Side-chain swaps in a minibinder against a bacterial RDD protein

The target is a bacterial RDD domain-containing protein, or possibly one domain of it. Its site is largely helical, mixing aliphatic and aromatic side chains with polar and charged ones.

Target sequence: MSNNSFYVSKDLLASKGQRLLHHFIDLIPQYAVMYGLSYGFYYLGEFTGNYTLNDYWNEMSGFEDLVVSYLLMFLYYFSMEKYSYKTLGKLVTNTMVVSFNGEVPTTKQILKRSLSRWIPFDALSFLGANGKGWHDSIAQTYVVQAGKFNEKKDSVFELDQIGQIGQEL

Starting minibinder, 81 residues: SPTLDHLRGRMEEFIAEIRELNEKIATYQAIVAAGGPDAEEAENLLMATLMRLAEVIFKLLVYQFLYELAKPRVEKEEAQQ

Here is the predicted structure of the unmutated complex.
């Protein structure tokens, strides 16, 4: 019970500038996949003699482009945050995703984060107080500075160990 | 060709949006620099506009790549008719 007293204070949160930087850096892998698909459909046409997929890809409407972009965004954020609790941008800035109580986020929380990014203007939402985006609020998660978070969590853990030893005596 | 015309049309749309976003950036930067009561809101709008600008630039680059991949093949096929 004692180690559940941990809470994520405001000073541990990633800054608005870090969240902006996350957005820019995280576009790179998403668009790298776009280039890879483009090249792949082109070469599939060269190899097979059938350019149907390449022609479809080249002639996507604005709506189809939007759908593909949102699917790639979901796959990128869900995969990265589920398996590493980070994205490329978060890795570069030494930040990470945690649950609201400082624990490892659940798969359900990560799914909620990734789906919430489909809400129009979600990418702008971190500009509110405390740098907390809509996807963070909906999923009950935070983006924290990993170094500061780990230092505070280690301090709380040490105090809990001392208290636990006293109870056992 | 209809494919090249479509790709060019999409690129022109992105270029027009970039132009509009650059004008907004200049406007918001001036308001932030002035430091008046609107400076904090202008700073947030500036950040949002920069995020959108990056997205549009990356999309433009993808469509330029598609155009350059398609161009030699379309021209070759038309020359062989």
């Amino acid at each position: 019970m004692s180690n559940n007293s941990f809470y994520v204070s405001k000073d541990l949160l990633a800054s608005k500038g870090q969240r902006l930087l996350h957005h820019f850096i995280d576009l790179i892998p998403q668009y790298a996949v776009m280039y890879g698909l483009s090249y792949g459909f082109y070469y599939l046409g060269e190899f097979t003699g059938n350019y149907t997929l390449n022609d479809y890809w080249n002639e996507m409407s604005g709506f189809e482009d939007l759908v593909v972009s949102y699917l790639l965004m979901f796959l990128y954020y869900f995969s990265m945050e589920k398996y590493s609790y980070k994205t490329l941008g978060k890795l570069v800035t030494n930040t990470m995703v945690v649950s609201f109580n400082g624990e490892v986020p659940t798969t359900k929380q990560i799914l909620k984060r990734s789906l919430s990014r489909w809400i129009p203007f979600d990418a702008l939402s971190f500009l509110g107080a405390n740098g907390k985006g809509w996807h963070d609020s909906i999923a009950q998660t935070y983006v924290v500075q990993a170094g500061k978070f780990n230092e505070k969590k280690d301090s709380v853990f040490e105090l809990d160990q001392i208290g636990q030893i006293g109870q056992e005596l | 060709s209809p494919t090249l015309d479509h790709l060019r049309g999409r690129m022109e749309e992105f270029i027009a949006e970039i132009r509009e976003l650059n004008e907004k950036i200049a406007t918001y930067q001036a308001i932030v620099a002035a430091g008046g009561p609107d400076a904090e809101e202008a700073e947030n709008l500036l950040m949002a506009t920069l995020m959108r600008l990056a997205e549009v630039i990356f999309k433009l680059l993808v469509y330029q790549f598609l155009y350059e991949l398609a161009k030699p093949r379309v021209e070759k096929e038309e020359a062989q008719q």

All structures and effects on binding are computational predictions, not measurements. Each trial makes one or two swaps in the best binder so far, called the parent.

1. Leu7→Lys and Phe58→Trp replace a leucine resting on target Asn58 and a ring lying against target Leu27, Ile28 and Tyr31. With both in the binder, predicted affinity falls sharply. No reliable pose emerges; the added charge or the larger ring may fit poorly.

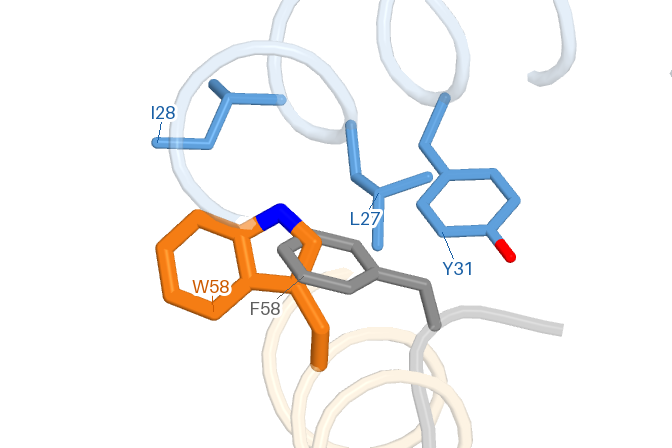
Phe58→Trp, with the old side chain gray, the new one orange, and target Leu27, Ile28 and Tyr31 blue. Dashes in these pictures mark polar contacts in a single prediction; the description keeps to bonds found in a majority of the models.

2. His6→Asp accompanies Ala54→Val. The histidine touches target Glu59 and hydrogen-bonds to the target's Met60 backbone; the alanine meets target Phe24. The variant is predicted to underperform the parent badly and cannot be placed with confidence. Aspartate might repel the glutamate, or valine might crowd the ring.

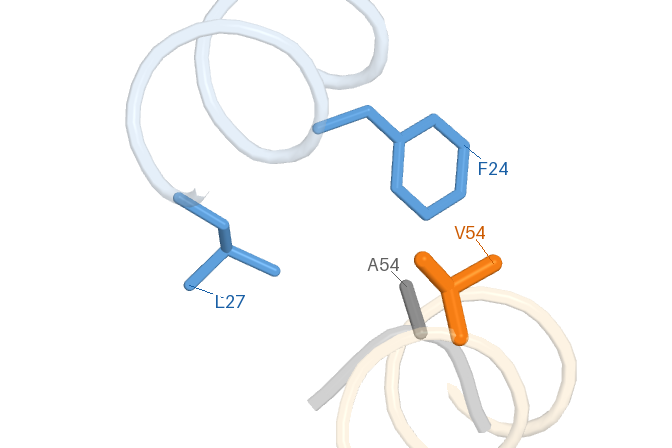
Ala54→Val on the parent's pose, with target Phe24 and Leu27.

3. His6→Phe changes the same histidine, while Leu69→Phe alters a contact with target Tyr42. The pair is predicted to weaken binding greatly, leaving the pose uncertain. Phenylalanine cannot supply histidine's side-chain hydrogen bond, though either swap could be responsible.

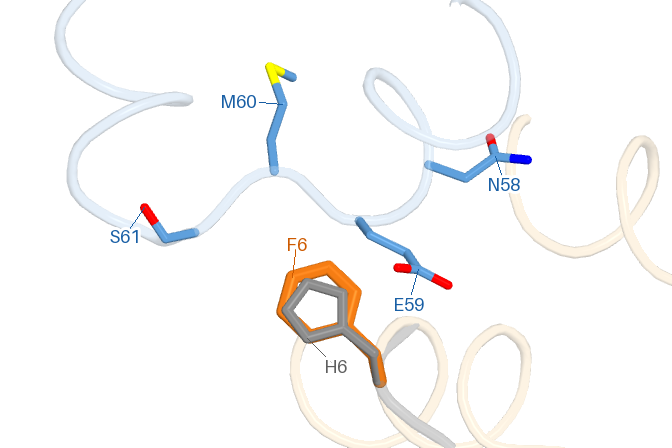
His6→Phe on the parent's pose, with target Asn58, Glu59 and Met60.

4. Asn44→Asp and Leu50→Val change residues that respectively contact target Leu127 and graze target Phe24. Computed affinity drops steeply. Without a trustworthy pose, the cause is unclear.

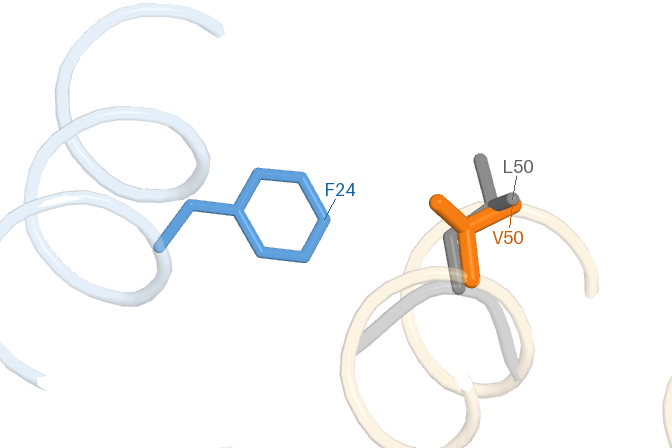
Leu50→Val on the parent's pose, with target Phe24.

5. Met51→Gln comes with Ala70→Leu. The methionine nestles among target Leu20, His23, Ala123 and Phe126; the alanine just reaches target Asn58. The modelled binder fares far worse than the parent and finds no convincing pose. A polar amide probably suits that mostly hydrophobic pocket poorly, although leucine's bulk may also matter.

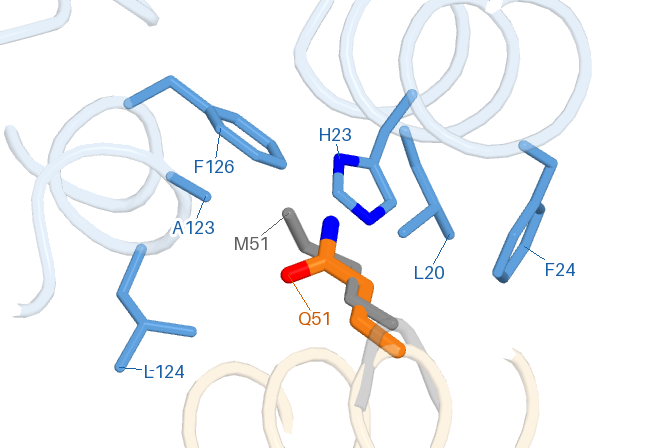
Met51→Gln on the parent's pose, with target Leu20, His23, Ala123 and Phe126.

6. Glu55→Asp is paired with Leu61→Met. The glutamate lies against target His23 and Leu27, hydrogen-bonding to the histidine, and the leucine brushes target Tyr35. The swaps are predicted to strengthen binding greatly, and both enter the parent. Aspartate keeps the hydrogen bond and the Leu27 contact, while methionine gains a backbone hydrogen bond with target Tyr35. The shorter acid may let the helix seat better, but neither swap can be credited alone.

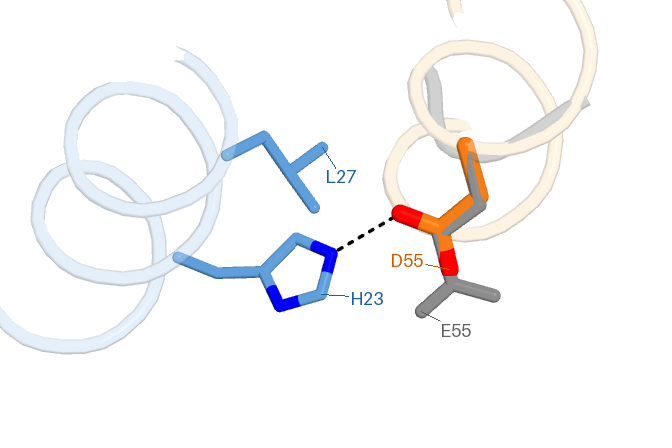
Glu55→Asp with target His23 and Leu27.

7. Lys76→Arg changes a residue with no lasting target contact. Predicted affinity rises, and the swap is carried forward. Arginine forms a salt bridge with target Glu46 and a hydrogen bond with target Tyr51, probably because its broad guanidinium group can reach both. Elsewhere, binder Phe58 takes over from Ala54 against target Phe24.

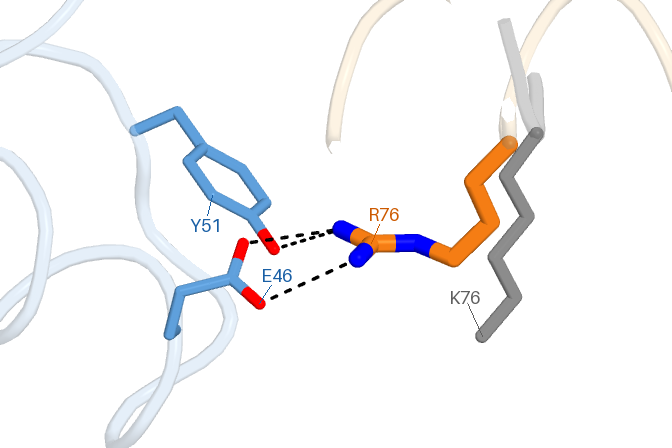
Lys76→Arg with target Glu46 and Tyr51.

8. Ala48→Leu accompanies Lys59→Trp. The alanine has no stable partner in this parent; the lysine lies along target Tyr31, salt-bridges to target Asp65 and hydrogen-bonds to target Ser69. The variant is expected to trail the parent by a wide margin. Leucine reaches target Leu124, and tryptophan touches target Met34, Asp65 and Val68 while keeping the serine bond. However, the salt bridge disappears, binder Phe58 leaves target Phe24 and Ile28, and binder Met61 loses its hydrogen bond. These losses plausibly outweigh the new packing.

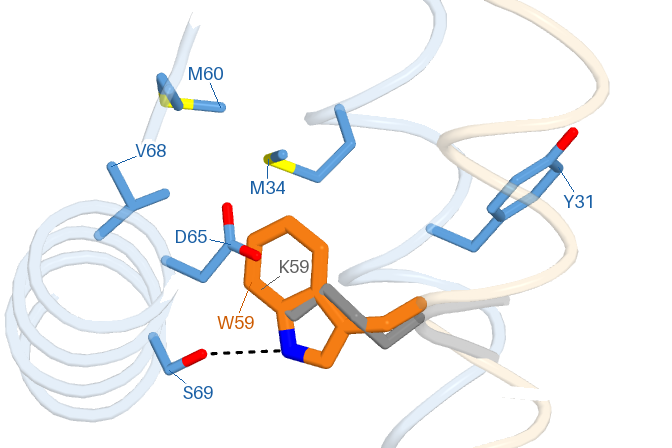
Lys59→Trp with target Tyr31, Met34, Asp65, Val68 and Ser69.

9. Leu7→Phe and Leu50→Val alter leucines now resting on target Asn58 and Leu20, respectively. Binding is predicted to weaken severely, with no dependable pose. Each position has now featured in two poor variants, which suggests that leucine's shape matters, though neither was changed alone.

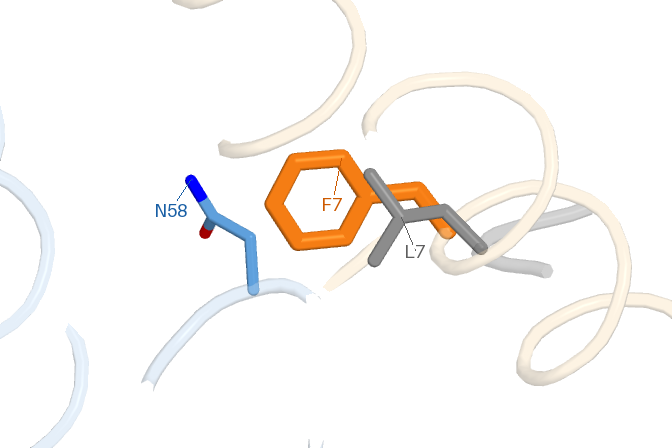
Leu7→Phe with target Asn58.

10. Tyr63→Arg replaces a residue that leans on target Asp65 and hydrogen-bonds to it. Computed affinity holds, and the parent stays. Arginine makes a salt bridge to that aspartate, but binder Phe58 and Lys59 lose some packing, perhaps cancelling the gain.

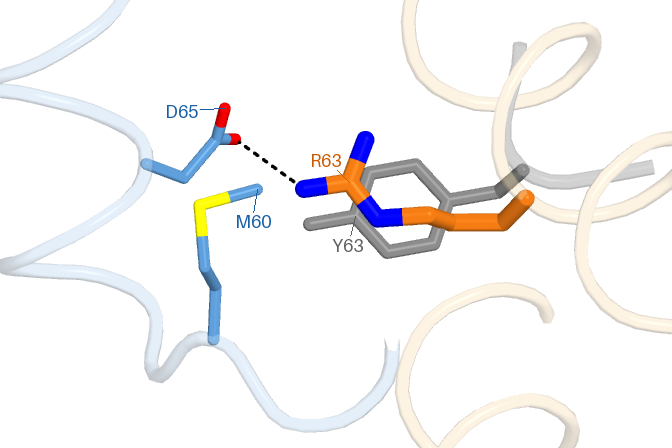
Tyr63→Arg with target Met60 and Asp65.

11. Phe65→Trp and Leu69→Tyr enlarge residues one helical turn apart. The first contacts target Tyr35, Ser38 and Tyr39, the second target Ser38 and Tyr42. The modelled variant falls far behind the parent, and its placement is unreliable. There may be too little room for one or both rings.

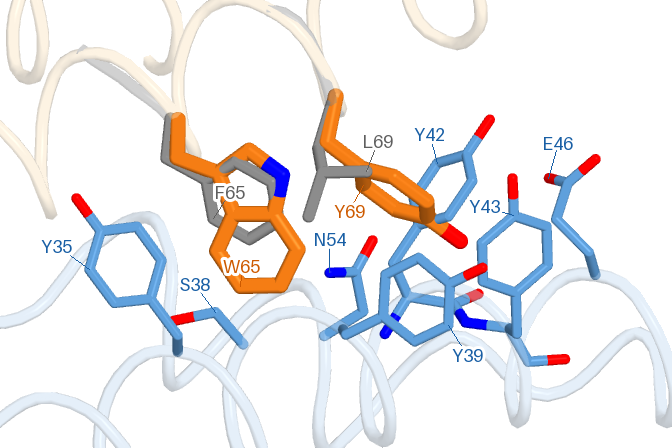
Phe65→Trp and Leu69→Tyr on the parent's pose, with target Tyr35, Ser38, Tyr39 and Tyr42.

12. Thr3→Gln changes a residue hydrogen-bonded to target Glu59, while Phe65→Leu removes the ring beside target Tyr35, Ser38 and Tyr39. The pair is predicted to leave binding about the same and is not kept. Glutamine hydrogen-bonds to target Asp55, Asn58 and Glu59; leucine retains both tyrosines but loses the serine. The effects may offset each other, or both may be small.

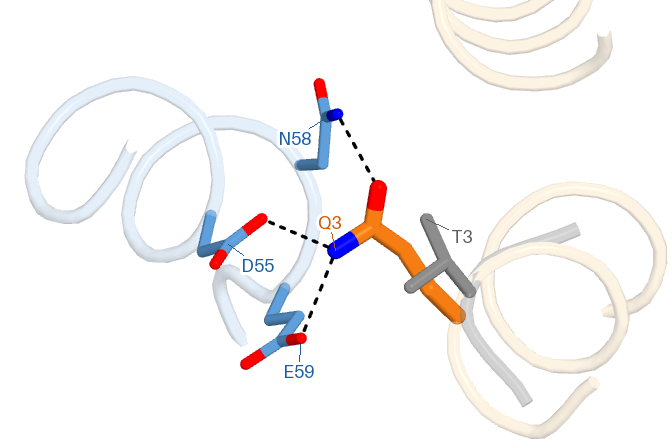
Thr3→Gln with target Asp55, Asn58 and Glu59.

13. His6→Tyr, made alone, replaces the binder's link to target Glu59 and the Met60 backbone. Predicted affinity plunges, and no credible pose remains. Histidine's compact, hydrogen-bonding ring probably fits here in a way that tyrosine does not, consistent with the earlier aspartate and phenylalanine variants.

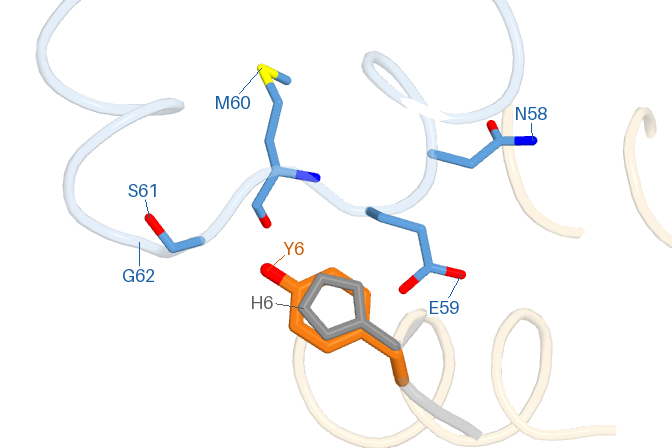
His6→Tyr on the parent's pose, with target Asn58, Glu59 and Met60.

14. Ala48→Ile enlarges a side chain that lacks a regular partner. The variant is predicted to perform like the parent, which is retained. Isoleucine reaches target Phe121 and Gly131, apparently to little benefit. This tolerance of bulk points to Lys59→Trp as the likelier problem in trial 8.

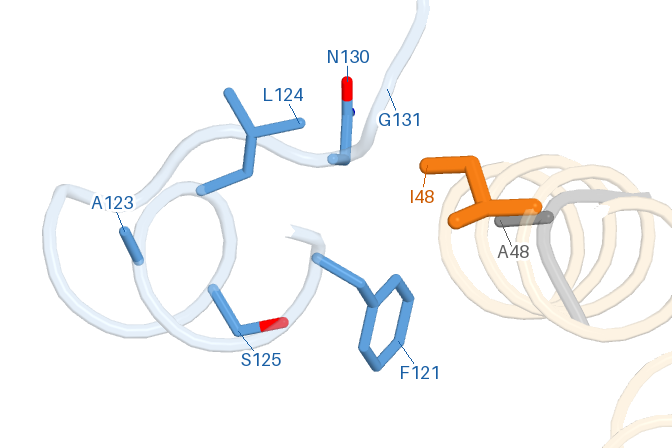
Ala48→Ile with target Phe121, Leu124 and Gly131.

15. Glu40→Asp comes with Arg73→Val. The glutamate skims target Ala129, whereas the arginine rests on target Tyr51, hydrogen-bonds to target Asn54 and salt-bridges to target Asp55. The swaps are computed to weaken binding greatly, leaving the pose unresolved. Losing arginine's reach and charge is the likelier cause, though it is not isolated.

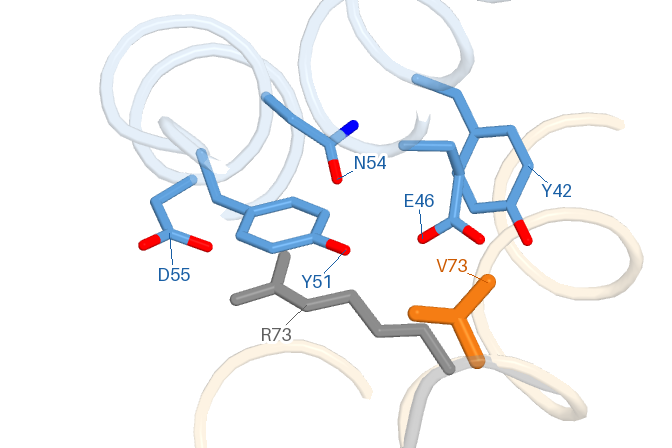
Arg73→Val on the parent's pose, with target Tyr51, Asn54 and Asp55.

16. Leu66→His puts a polar ring where leucine meets target Ser38 and Trp57. Predicted affinity is essentially unchanged, and leucine stays. Histidine hydrogen-bonds to both residues and still touches the tryptophan; the new bonds may only repay the cost of shedding water.

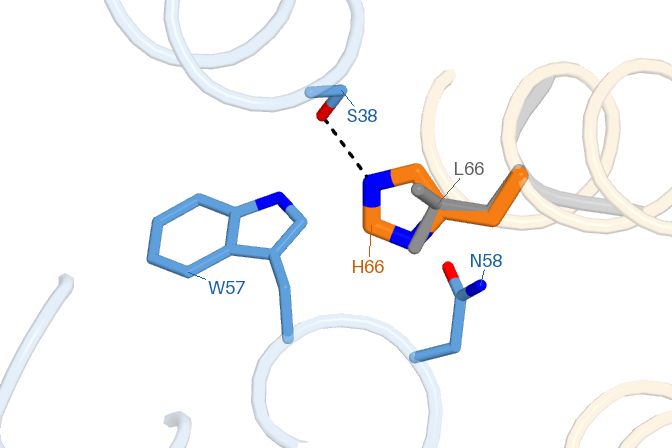
Leu66→His with target Ser38, Trp57 and Asn58.

The best design comes from trial 7. It carries Glu55→Asp, Leu61→Met and Lys76→Arg, has a confidently modelled interface, and is predicted to bind far better than the start.

Final sequence: SPTLDHLRGRMEEFIAEIRELNEKIATYQAIVAAGGPDAEEAENLLMATLMRLADVIFKLMVYQFLYELAKPRVEREEAQQ

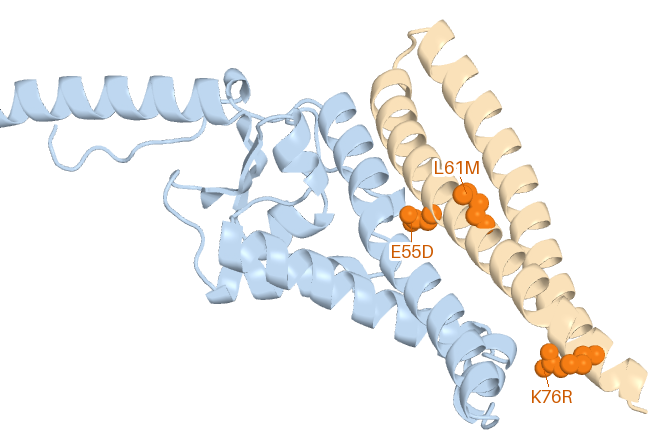
The final complex, with the target pale blue, the binder pale orange and side chains differing from the start as orange spheres.

The predictions favor a hydrophobic face along the binder's second helix. Leu50 and Met51 cover target Leu20, Phe58 spans target Phe24 to Tyr31, and Val62, Phe65 and Leu69 follow the target's tyrosines. Binder Asp55, beside target His23, and binder Met61, beside target Tyr35, are favored as a pair.

Around that face, the clearest preferences are histidine at binder position 6, for the target's Met60 backbone, and arginine at 76, for target Glu46 and Tyr51. Paired swaps suggest also keeping long, positive side chains at binder positions 59 and 73, facing target Asp65 and Asp55, and leucine at 7.

With the same uncertainty, the predictions discourage larger rings at binder positions 58, 65 and 69, a polar residue at 51 and valine at 50. Positions 48, 63 and 66 accept the alternatives tested singly but gain nothing, so a new contact does not by itself mean stronger predicted binding.